The target is a helix-hairpin-helix DNA-binding motif class 1 domain-containing protein.

Target sequence: MPKDIRQIEGIGKSYAEKLKSIGISTVEELLEKGATSKGREEIAEKIGISSKVVLKWVNKADLMRVRGIGEEYADLLEAAGVDTVPELSRRNPENLYEKIVEVNKEKKLVRQLPGVNKVAKWVEEAKKLPKKVTY

Starting binder sequence: SREEIIGDINYLQDRLEEREEEHRERLARVEAQGKLDTPEGREAEARAERFAATDRAIIEGQIRELEEELAQ

Structure prediction before any mutation:
């Protein structure tokens, strides 16, 4: 069940076509090829963007490994200060839920907030995932 | 590898600085609303301070664990 690369915020039609030309059509392929700093530098050079932008995309792809985290929830977590799976795995679910509620009041990123039990499941799933991205 | 661990530490140090800046901006917005004399304003300030303390503790903990790995 590969996820289309355009599920990542910021990747529109133009960047998706450039990524396809270098063998990246899915969120999973982006994560695999961009897992290391060297891999992200290669992607950045080939498609003409900064490696910092590639890292933001890769971090979202990494978060989307967590069951139930799709594009909107990955954006919500980023806005709440959770960019990476290791960061998510260290969060207290109740405190993170409180932060998510406040961030969404300000930015209105999702129509339906995740409940605290869903956030707790995300934290536990994050603890089980092998570390994939290095910086 | 040692290079990857060092890279991760550098990334986390940059993240810590970025989070500190974001928290200063959030606190400034709370203060600019001019409601710190109210229970609601004091609660907003306390939440912002808790969020900042939590982010700092998590990132510093990650750095410490990586530094321990590097020392092994």
């Amino acid at each position: 069940m590969p996820k289309d690369i355009r599920q990542i915020e910021g990747i529109g039609k133009s960047y998706a076509e450039k990524l396809k030309s270098i063998g990246i059509s899915t969120v999973e392929e982006l994560l695999e090829k961009g897992a290391t700093s060297k891999g992200r530098e290669e992607i950045a050079e080939k498609i003409g963007i900064s490696s910092k932008v590639v890292l933001k995309w890769v971090n979202k792809a990494d978060l989307m490994r967590v069951r139930g985290i799709g594009e909107e929830y990955a954006d919500l977590l980023e806005a709440a200060g959770v960019d990476t799976v290791p960061e998510l795995s260290r969060r207290n679910p109740e405190n993170l839920y409180e932060k998510i509620v406040e961030v969404n009041k300000e930015k209105k990123l999702v129509r339906q907030l995740p409940g605290v039990n869903k956030v707790a499941k995300w934290v536990e799933e994050a603890k089980k995932l092998p570390k994939k991205v290095t910086y | 590898s040692r290079e990857e661990i060092i890279g991760d530490i550098n990334y986390l140090q940059d993240r810590l600085e970025e989070r500190e800046e974001e928290h200063r901006e959030r606190l400034a917005r709370v203060e600019a609303q001019g409601k710190l004399d109210t229970p609601e304003g004091r609660e907003a300030e306390a939440r912002a301070e808790r969020f900042a303390a939590t982010d700092r503790a998590i990132i510093e903990g990650q750095i410490r664990e990586l530094e321990e790995e590097l020392a092994q």

All structures and binding effects described here are computed predictions, and none was measured.

Arg26→Lys + Asp55→Asn was computed to be strongly unfavorable relative to the baseline, the best binder so far and at this stage the starting design. In helix 1, Arg26 had formed salt bridges with target Glu102 and Glu106, whereas lysine kept only Glu102 and lay near the positive target Lys99. In helix 2, neutral Asn55 replaced salt bridges to target Arg91 and Lys99 with a hydrogen bond to Arg91. Reduced charge pairing probably contributed at either site.

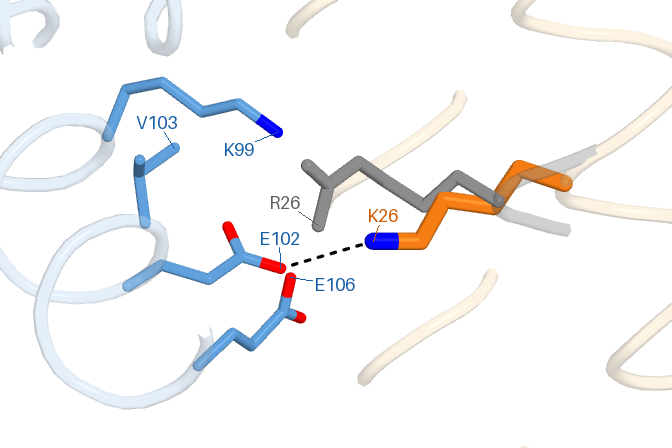
Arg26→Lys beside target Lys99, Glu102 and Glu106, with the old side chain gray, the new one orange and target residues blue. The close-ups each come from a single predicted structure, whose polar contacts are dashed; the discussion ignores those that don't recur across predictions.

Predicted affinity decreased with Glu4→Lys + Arg26→Lys + Arg47→Ser. Lys26 again missed target Glu106, and Ser47 in helix 2, short and uncharged, gave up the salt bridge to target Glu102. Lys4, early in helix 1, only grazed target Thr134, against which the glutamate had rested.

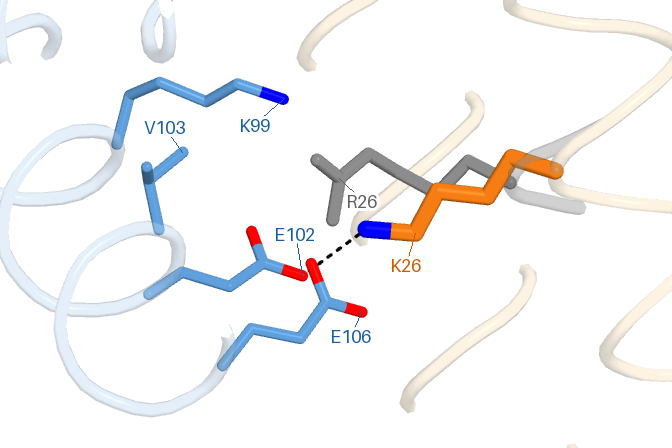
Arg26→Lys near target Glu102 and Glu106.

Tyr11→Gln + Arg26→Leu gave a large predicted loss. Tyr11 in helix 1 had lain against target Leu55 and Tyr135 and hydrogen-bonded to target Asn59; glutamine retained only Tyr135. Leu26, unable to pair with acidic residues, made no lasting contact. The mutant thus sacrificed both aromatic packing and charge pairing.

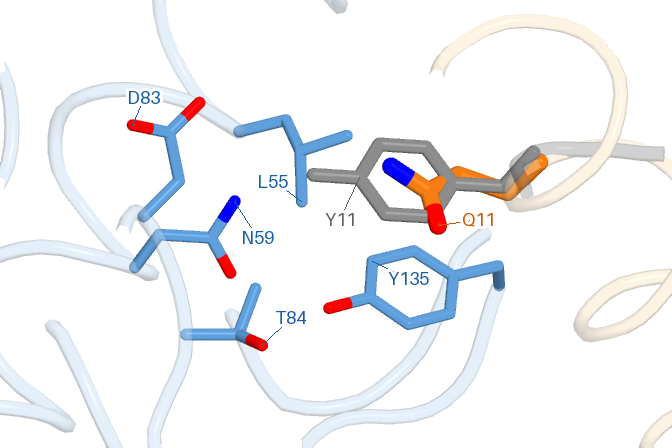
Tyr11→Gln with target Leu55, Asn59 and Tyr135.

Asp8→Glu + Ile58→Asp was strongly disfavored by the calculation. Glu8 in helix 1 preserved the salt bridge to target Lys131 and traded a backbone hydrogen bond with target Tyr135 for packing. Asp58 in helix 2 paired with target Arg91 but lost isoleucine's packing against Arg90 and Arg91. The binder shifted, and its Glu65 parted from target Arg90. The hydrocarbon portions of these arginines may suit a nonpolar partner.

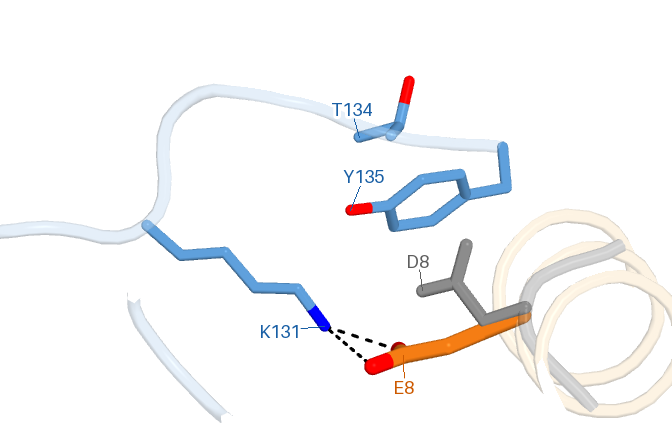
Asp8→Glu with target Lys131, Thr134 and Tyr135.

Asp37→Gly + Gln62→Met was predicted to strengthen binding and became the baseline. Gln62 in helix 2 had rested against target Arg90 alone, while the flexible, nonpolar methionine also covered target Pro86 and Glu87. This broader packing is a plausible cause, although the loop edit at position 37, away from the interface, may also have helped.

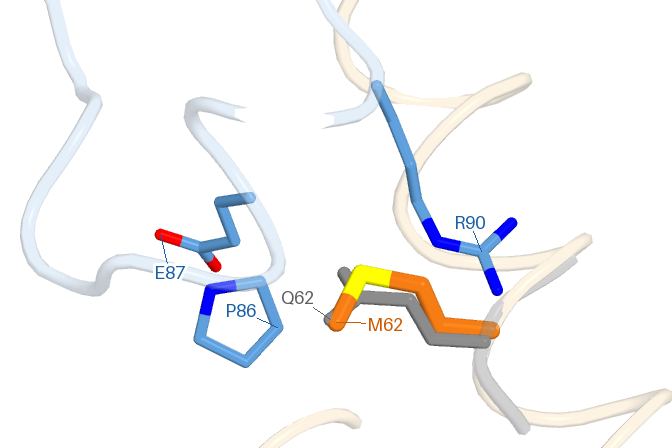
Gln62→Met with target Pro86, Glu87 and Arg90.

Glu22→Val + His23→Asn + Glu45→Lys produced a predicted gain and was carried forward. Positions 22 and 23 in helix 1 and 45 in helix 2 had no persistent target contact before or after. Elsewhere, binder Arg47 gained packing against target Glu98, and binder Tyr11 lost its hydrogen bond to target Asn59. The contacts offered no clear explanation.

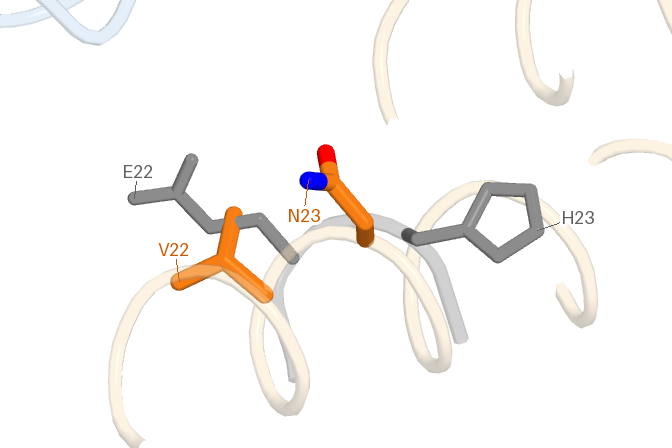
Glu22→Val and His23→Asn, with no target residue near enough to draw.

With Arg50→Gln + Phe51→Leu, both in helix 2, predicted affinity fell sharply. Gln50 lost the salt bridge to target Glu98 and only brushed target Asn95. Phe51 had spanned target Glu98 and Lys99, but the smaller leucine reached just Lys99. Binder Arg47 took up the pairing with Glu98, apparently without compensating.

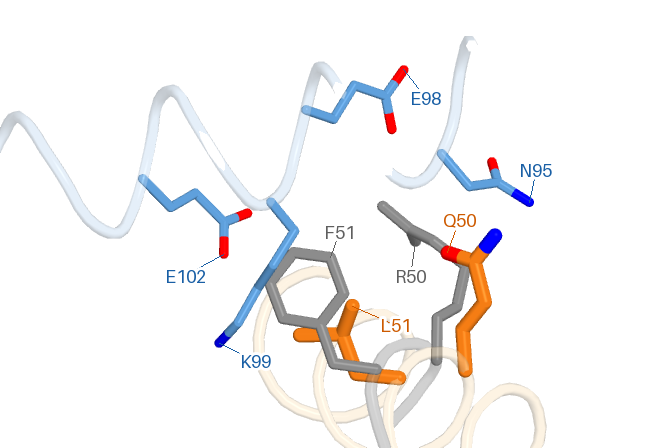
Arg50→Gln and Phe51→Leu with target Asn95, Glu98, Lys99 and Glu102.

Arg15→Gln + Arg26→Lys was computed to be unfavorable. Arg15 in helix 1 had formed salt bridges with target Asp83 and Glu87 and hydrogen-bonded to the backbone of target Gly81. Glutamine offered only a hydrogen bond to Asp83, and binder Arg19 took over the lost interactions. Since Lys26 here paired with target Glu102 and Glu106, the missing charge at position 15 was the likelier cost.

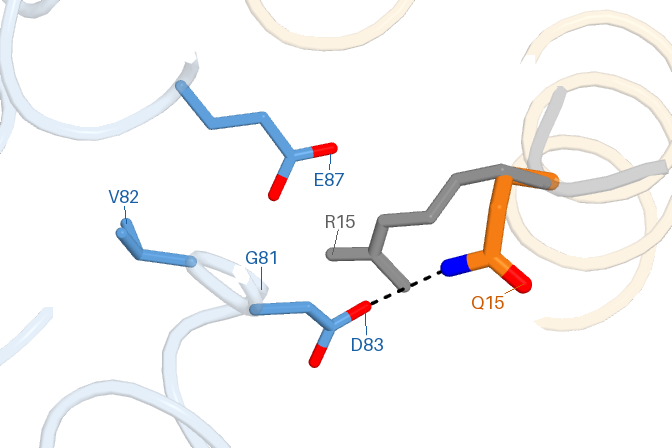
Arg15→Gln with target Gly81, Asp83 and Glu87.

Arg19→Asp + Met62→Asp was predicted to weaken binding greatly. Asp19 in helix 1 lost the arginine's contact with target Gly81. Asp62 formed a salt bridge with target Arg90 but no longer covered Pro86 and Glu87. As at position 58, a new ion pair accompanied lost packing and a poorer prediction.

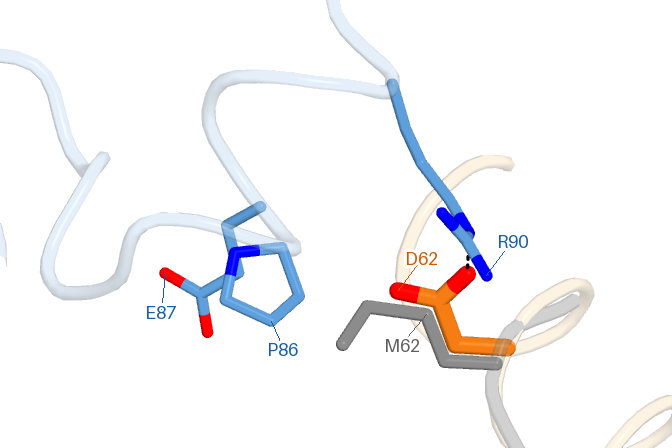
Met62→Asp with target Pro86, Glu87 and Arg90.

The calculation heavily disfavored Arg15→Ile + Arg19→Leu + Gly61→Ser. No reliable binding arrangement emerged, so new contacts could not be assigned. Gly61 in helix 2 had only skimmed target Arg90; the more probable problem was replacing the arginines near target Asp83 and Glu87 with hydrocarbon side chains.

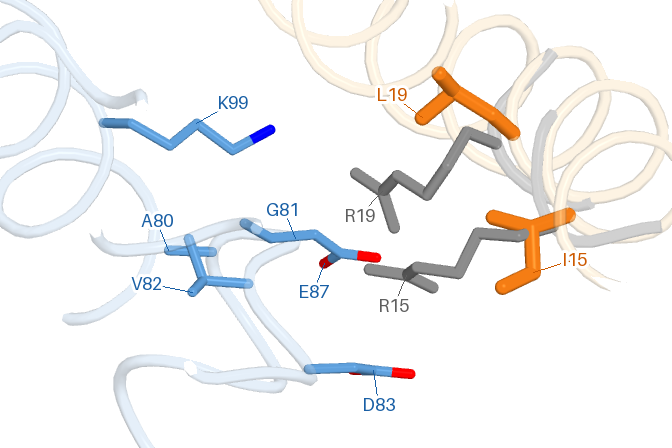
Arg15→Ile and Arg19→Leu, laid onto the earlier design's pose, near target Gly81, Asp83 and Glu87.

Arg15→Ser + Phe51→Asn + Ile58→Gln also gave a large predicted loss. The binder adopted a different pose, with Ser15 just reaching target Gly10, Asn51 against target Lys107 and Gln58 free of lasting contact. Removing charge and nonpolar packing together probably left too little to hold the original placement.

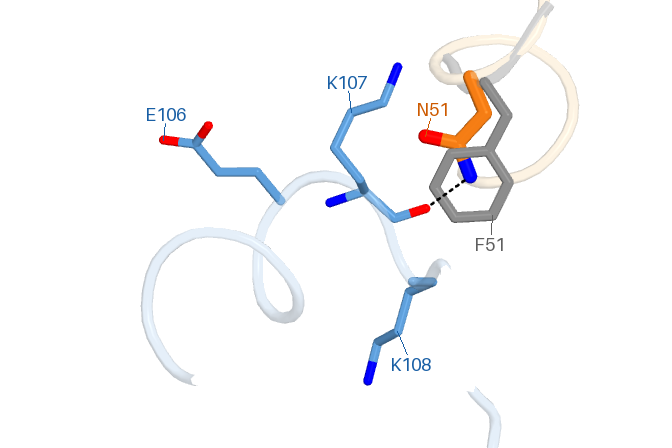
Phe51→Asn near target Glu106, Lys107 and Lys108, with the old binder laid onto the new pose.

Predicted affinity decreased for Arg15→Lys + Arg19→Lys + Ile58→Val. Lys15 kept the salt bridges to target Asp83 and Glu87 but not the packing or the hydrogen bond to target Gly81. Lys19 assumed that bond and paired with Glu87, though close to the positive target Arg91. The smaller Val58 contacted target Arg90 but not Arg91. Side-chain shape thus appeared to matter even when charge and polarity were conserved.

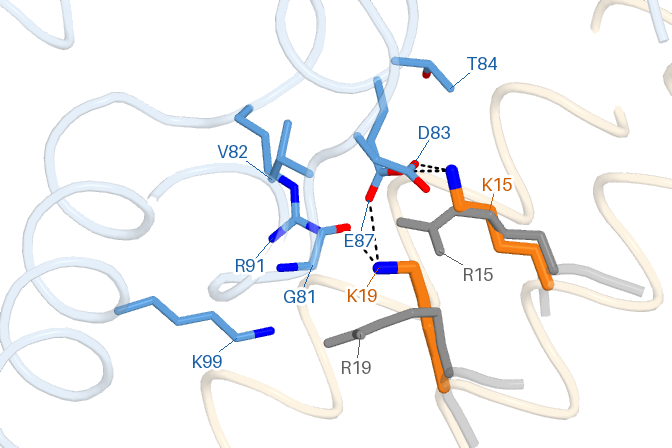
Arg15→Lys and Arg19→Lys with target Gly81, Asp83, Glu87 and Arg91.

Asp8→Glu + Tyr11→Trp was favored by the calculation and became the baseline. Trp11 retained target Leu55 and Tyr135 and added Thr84, consistent with a larger ring covering more surface. Glu8 again paired with target Lys131 and lay against Tyr135. Neither edit was isolated, but the result suggested that Asp58 had been the liability in the earlier Glu8 mutant.

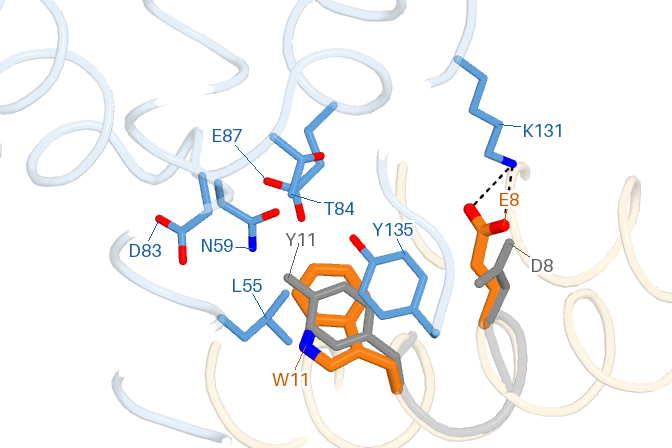
Asp8→Glu and Tyr11→Trp with target Leu55, Thr84, Lys131 and Tyr135.

Arg15→Gly + Arg26→Gly + Arg50→Tyr was computed to be highly unfavorable. The glycines abandoned target Asp83, Glu87 and Glu102, and Tyr50 exchanged the salt bridge to target Glu98 for a glancing contact with Asn95. Binder Arg19 paired with Asp83, but much of the charge complementarity was gone. Glycine may also have destabilized helix 1.

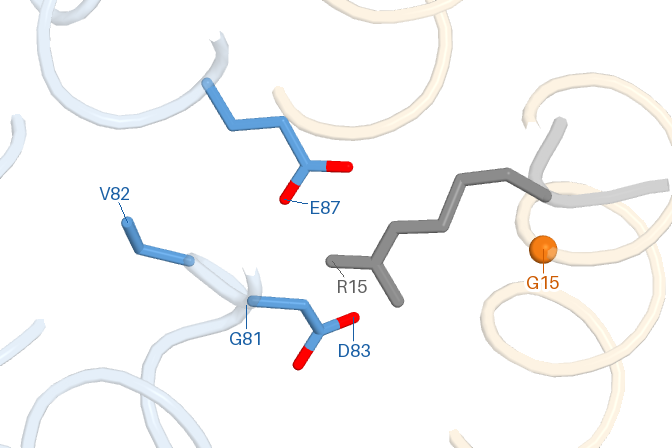
Arg15→Gly with target Gly81, Asp83 and Glu87.

Asp55→Gly + Leu66→Phe was predicted to weaken binding severely, and the binder could not be placed with confidence. Asp55 had paired with target Arg91, whereas Leu66, also in helix 2, had made no persistent target contact. Losing that charge and introducing glycine mid-helix were plausible causes, though the bulkier phenylalanine could have contributed.

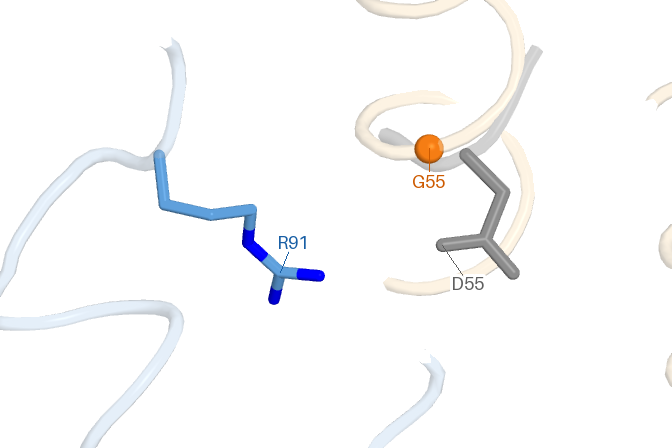
Asp55→Gly beside target Arg91, laid onto the earlier design's pose.

Gly7→Asn + Phe51→Trp + Thr54→Arg left predicted affinity essentially unchanged and was not adopted. Asn7 in helix 1 and Arg54 in helix 2 turned marginal contacts into hydrogen bonds, with the backbone of target Tyr135 and with target Asn95, respectively. Trp51 kept target Lys99 but moved from Glu98 and Glu102 to Arg91, Asn95 and Leu96. Binder Arg50 lost its salt bridge to Glu98, perhaps offsetting the additions.

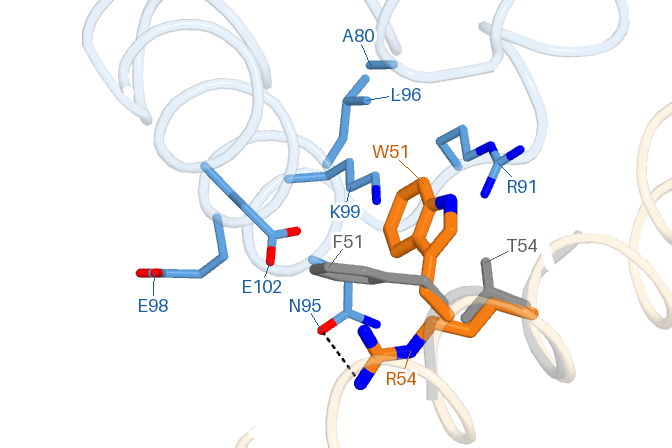
Phe51→Trp and Thr54→Arg with target Arg91, Asn95, Leu96, Glu98 and Lys99.

Predicted affinity dropped steeply with Lys45→Gln + Phe51→Trp + Met62→Glu. Position 45 remained off the interface, Trp51 kept target Lys99 and Glu102 but not Glu98, and binder Arg26 lost its pairing with Glu102. Glu62 still touched target Arg90 but surrendered methionine's broader packing and placed a negative charge near target Glu87. Because Trp51 had been tolerated in the preceding mutant, Glu62 was the stronger suspect.

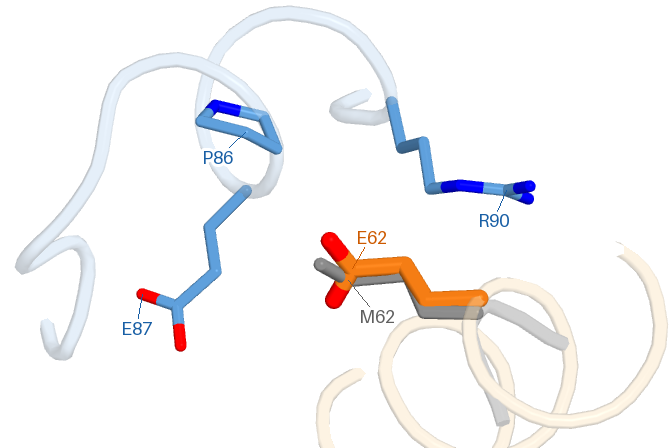
Met62→Glu with target Pro86, Glu87 and Arg90.

Glu8→Pro + Arg19→Glu resulted in a predicted loss. Pro8 gave up the salt bridge to target Lys131 and scarcely met Tyr135. Proline may also have distorted helix 1, as binder Glu4 lost contact with target Thr134. Position 19 was peripheral both before and after.

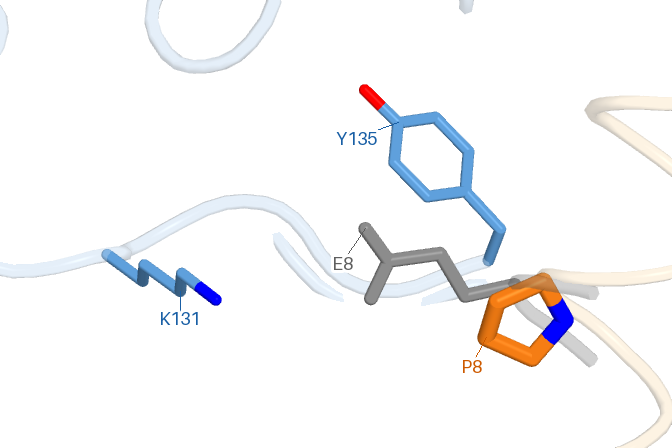
Glu8→Pro with target Lys131 and Tyr135.

Glu8→Ile + Arg26→Leu + Arg50→Tyr was strongly disfavored by the calculation. Ile8 still lay against target Tyr135, and Tyr50 hydrogen-bonded to target Asn95, but Leu26 made no lasting contact. The salt bridges from these positions to target Lys131, Glu102 and Glu98 disappeared, and the neutral contacts apparently could not replace them.

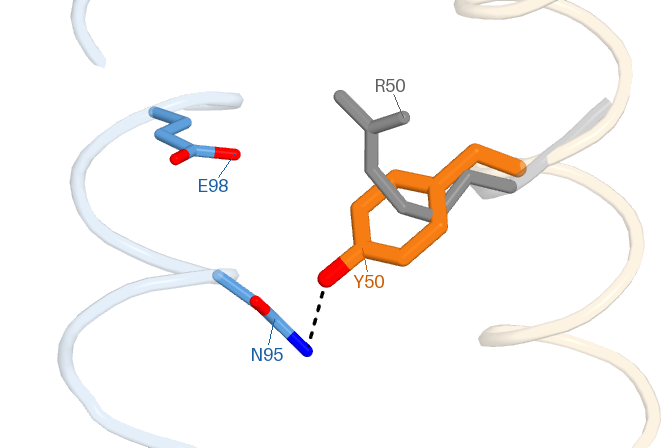
Arg50→Tyr with target Asn95 and Glu98.

The best design overall carried Asp8→Glu + Tyr11→Trp + Glu22→Val + His23→Asn + Asp37→Gly + Glu45→Lys + Gln62→Met. Its predicted affinity was far higher than that of the starting design, and its interface was modelled with confidence.

Final binder sequence: SREEIIGEINWLQDRLEEREEVNRERLARVEAQGKLGTPEGREAKARAERFAATDRAIIEGMIRELEEELAQ

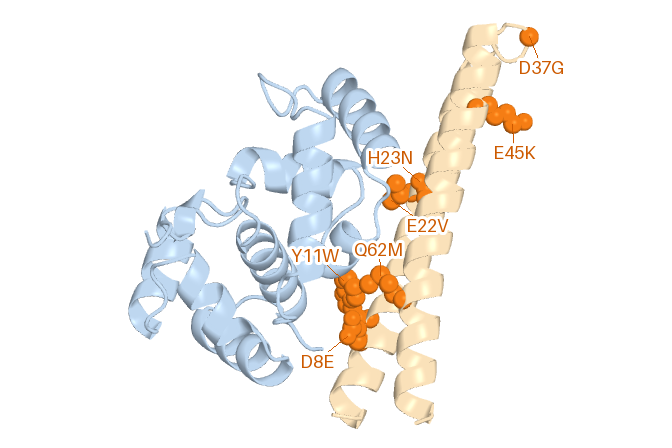
The final complex, with the target pale blue, the binder pale orange and side chains that differ from the start as orange spheres.

On this target, the predictions favored matched charges combined with broad packing, although every edit was assessed alongside others. In helix 1, they favored an acidic residue at position 8 for target Lys131, a large aromatic at 11 for Leu55, Thr84 and Tyr135, and arginines at 15 for Asp83 and Glu87 and at 26 for Glu102. In helix 2, they favored arginines at 47 and 50 for target Glu102 and Glu98, an aromatic at 51 over Lys99, aspartate at 55 for Arg91, isoleucine at 58 against Arg90 and Arg91, and methionine at 62 across Pro86, Glu87 and Arg90. Binder Glu4 and Glu65 held the edges at target Thr134 and Arg90. The predictions argued against neutralizing the paired charges, shrinking the packing residues, introducing glycine or proline at helical contact positions, and placing acids at 58 or 62, even where these formed a new salt bridge.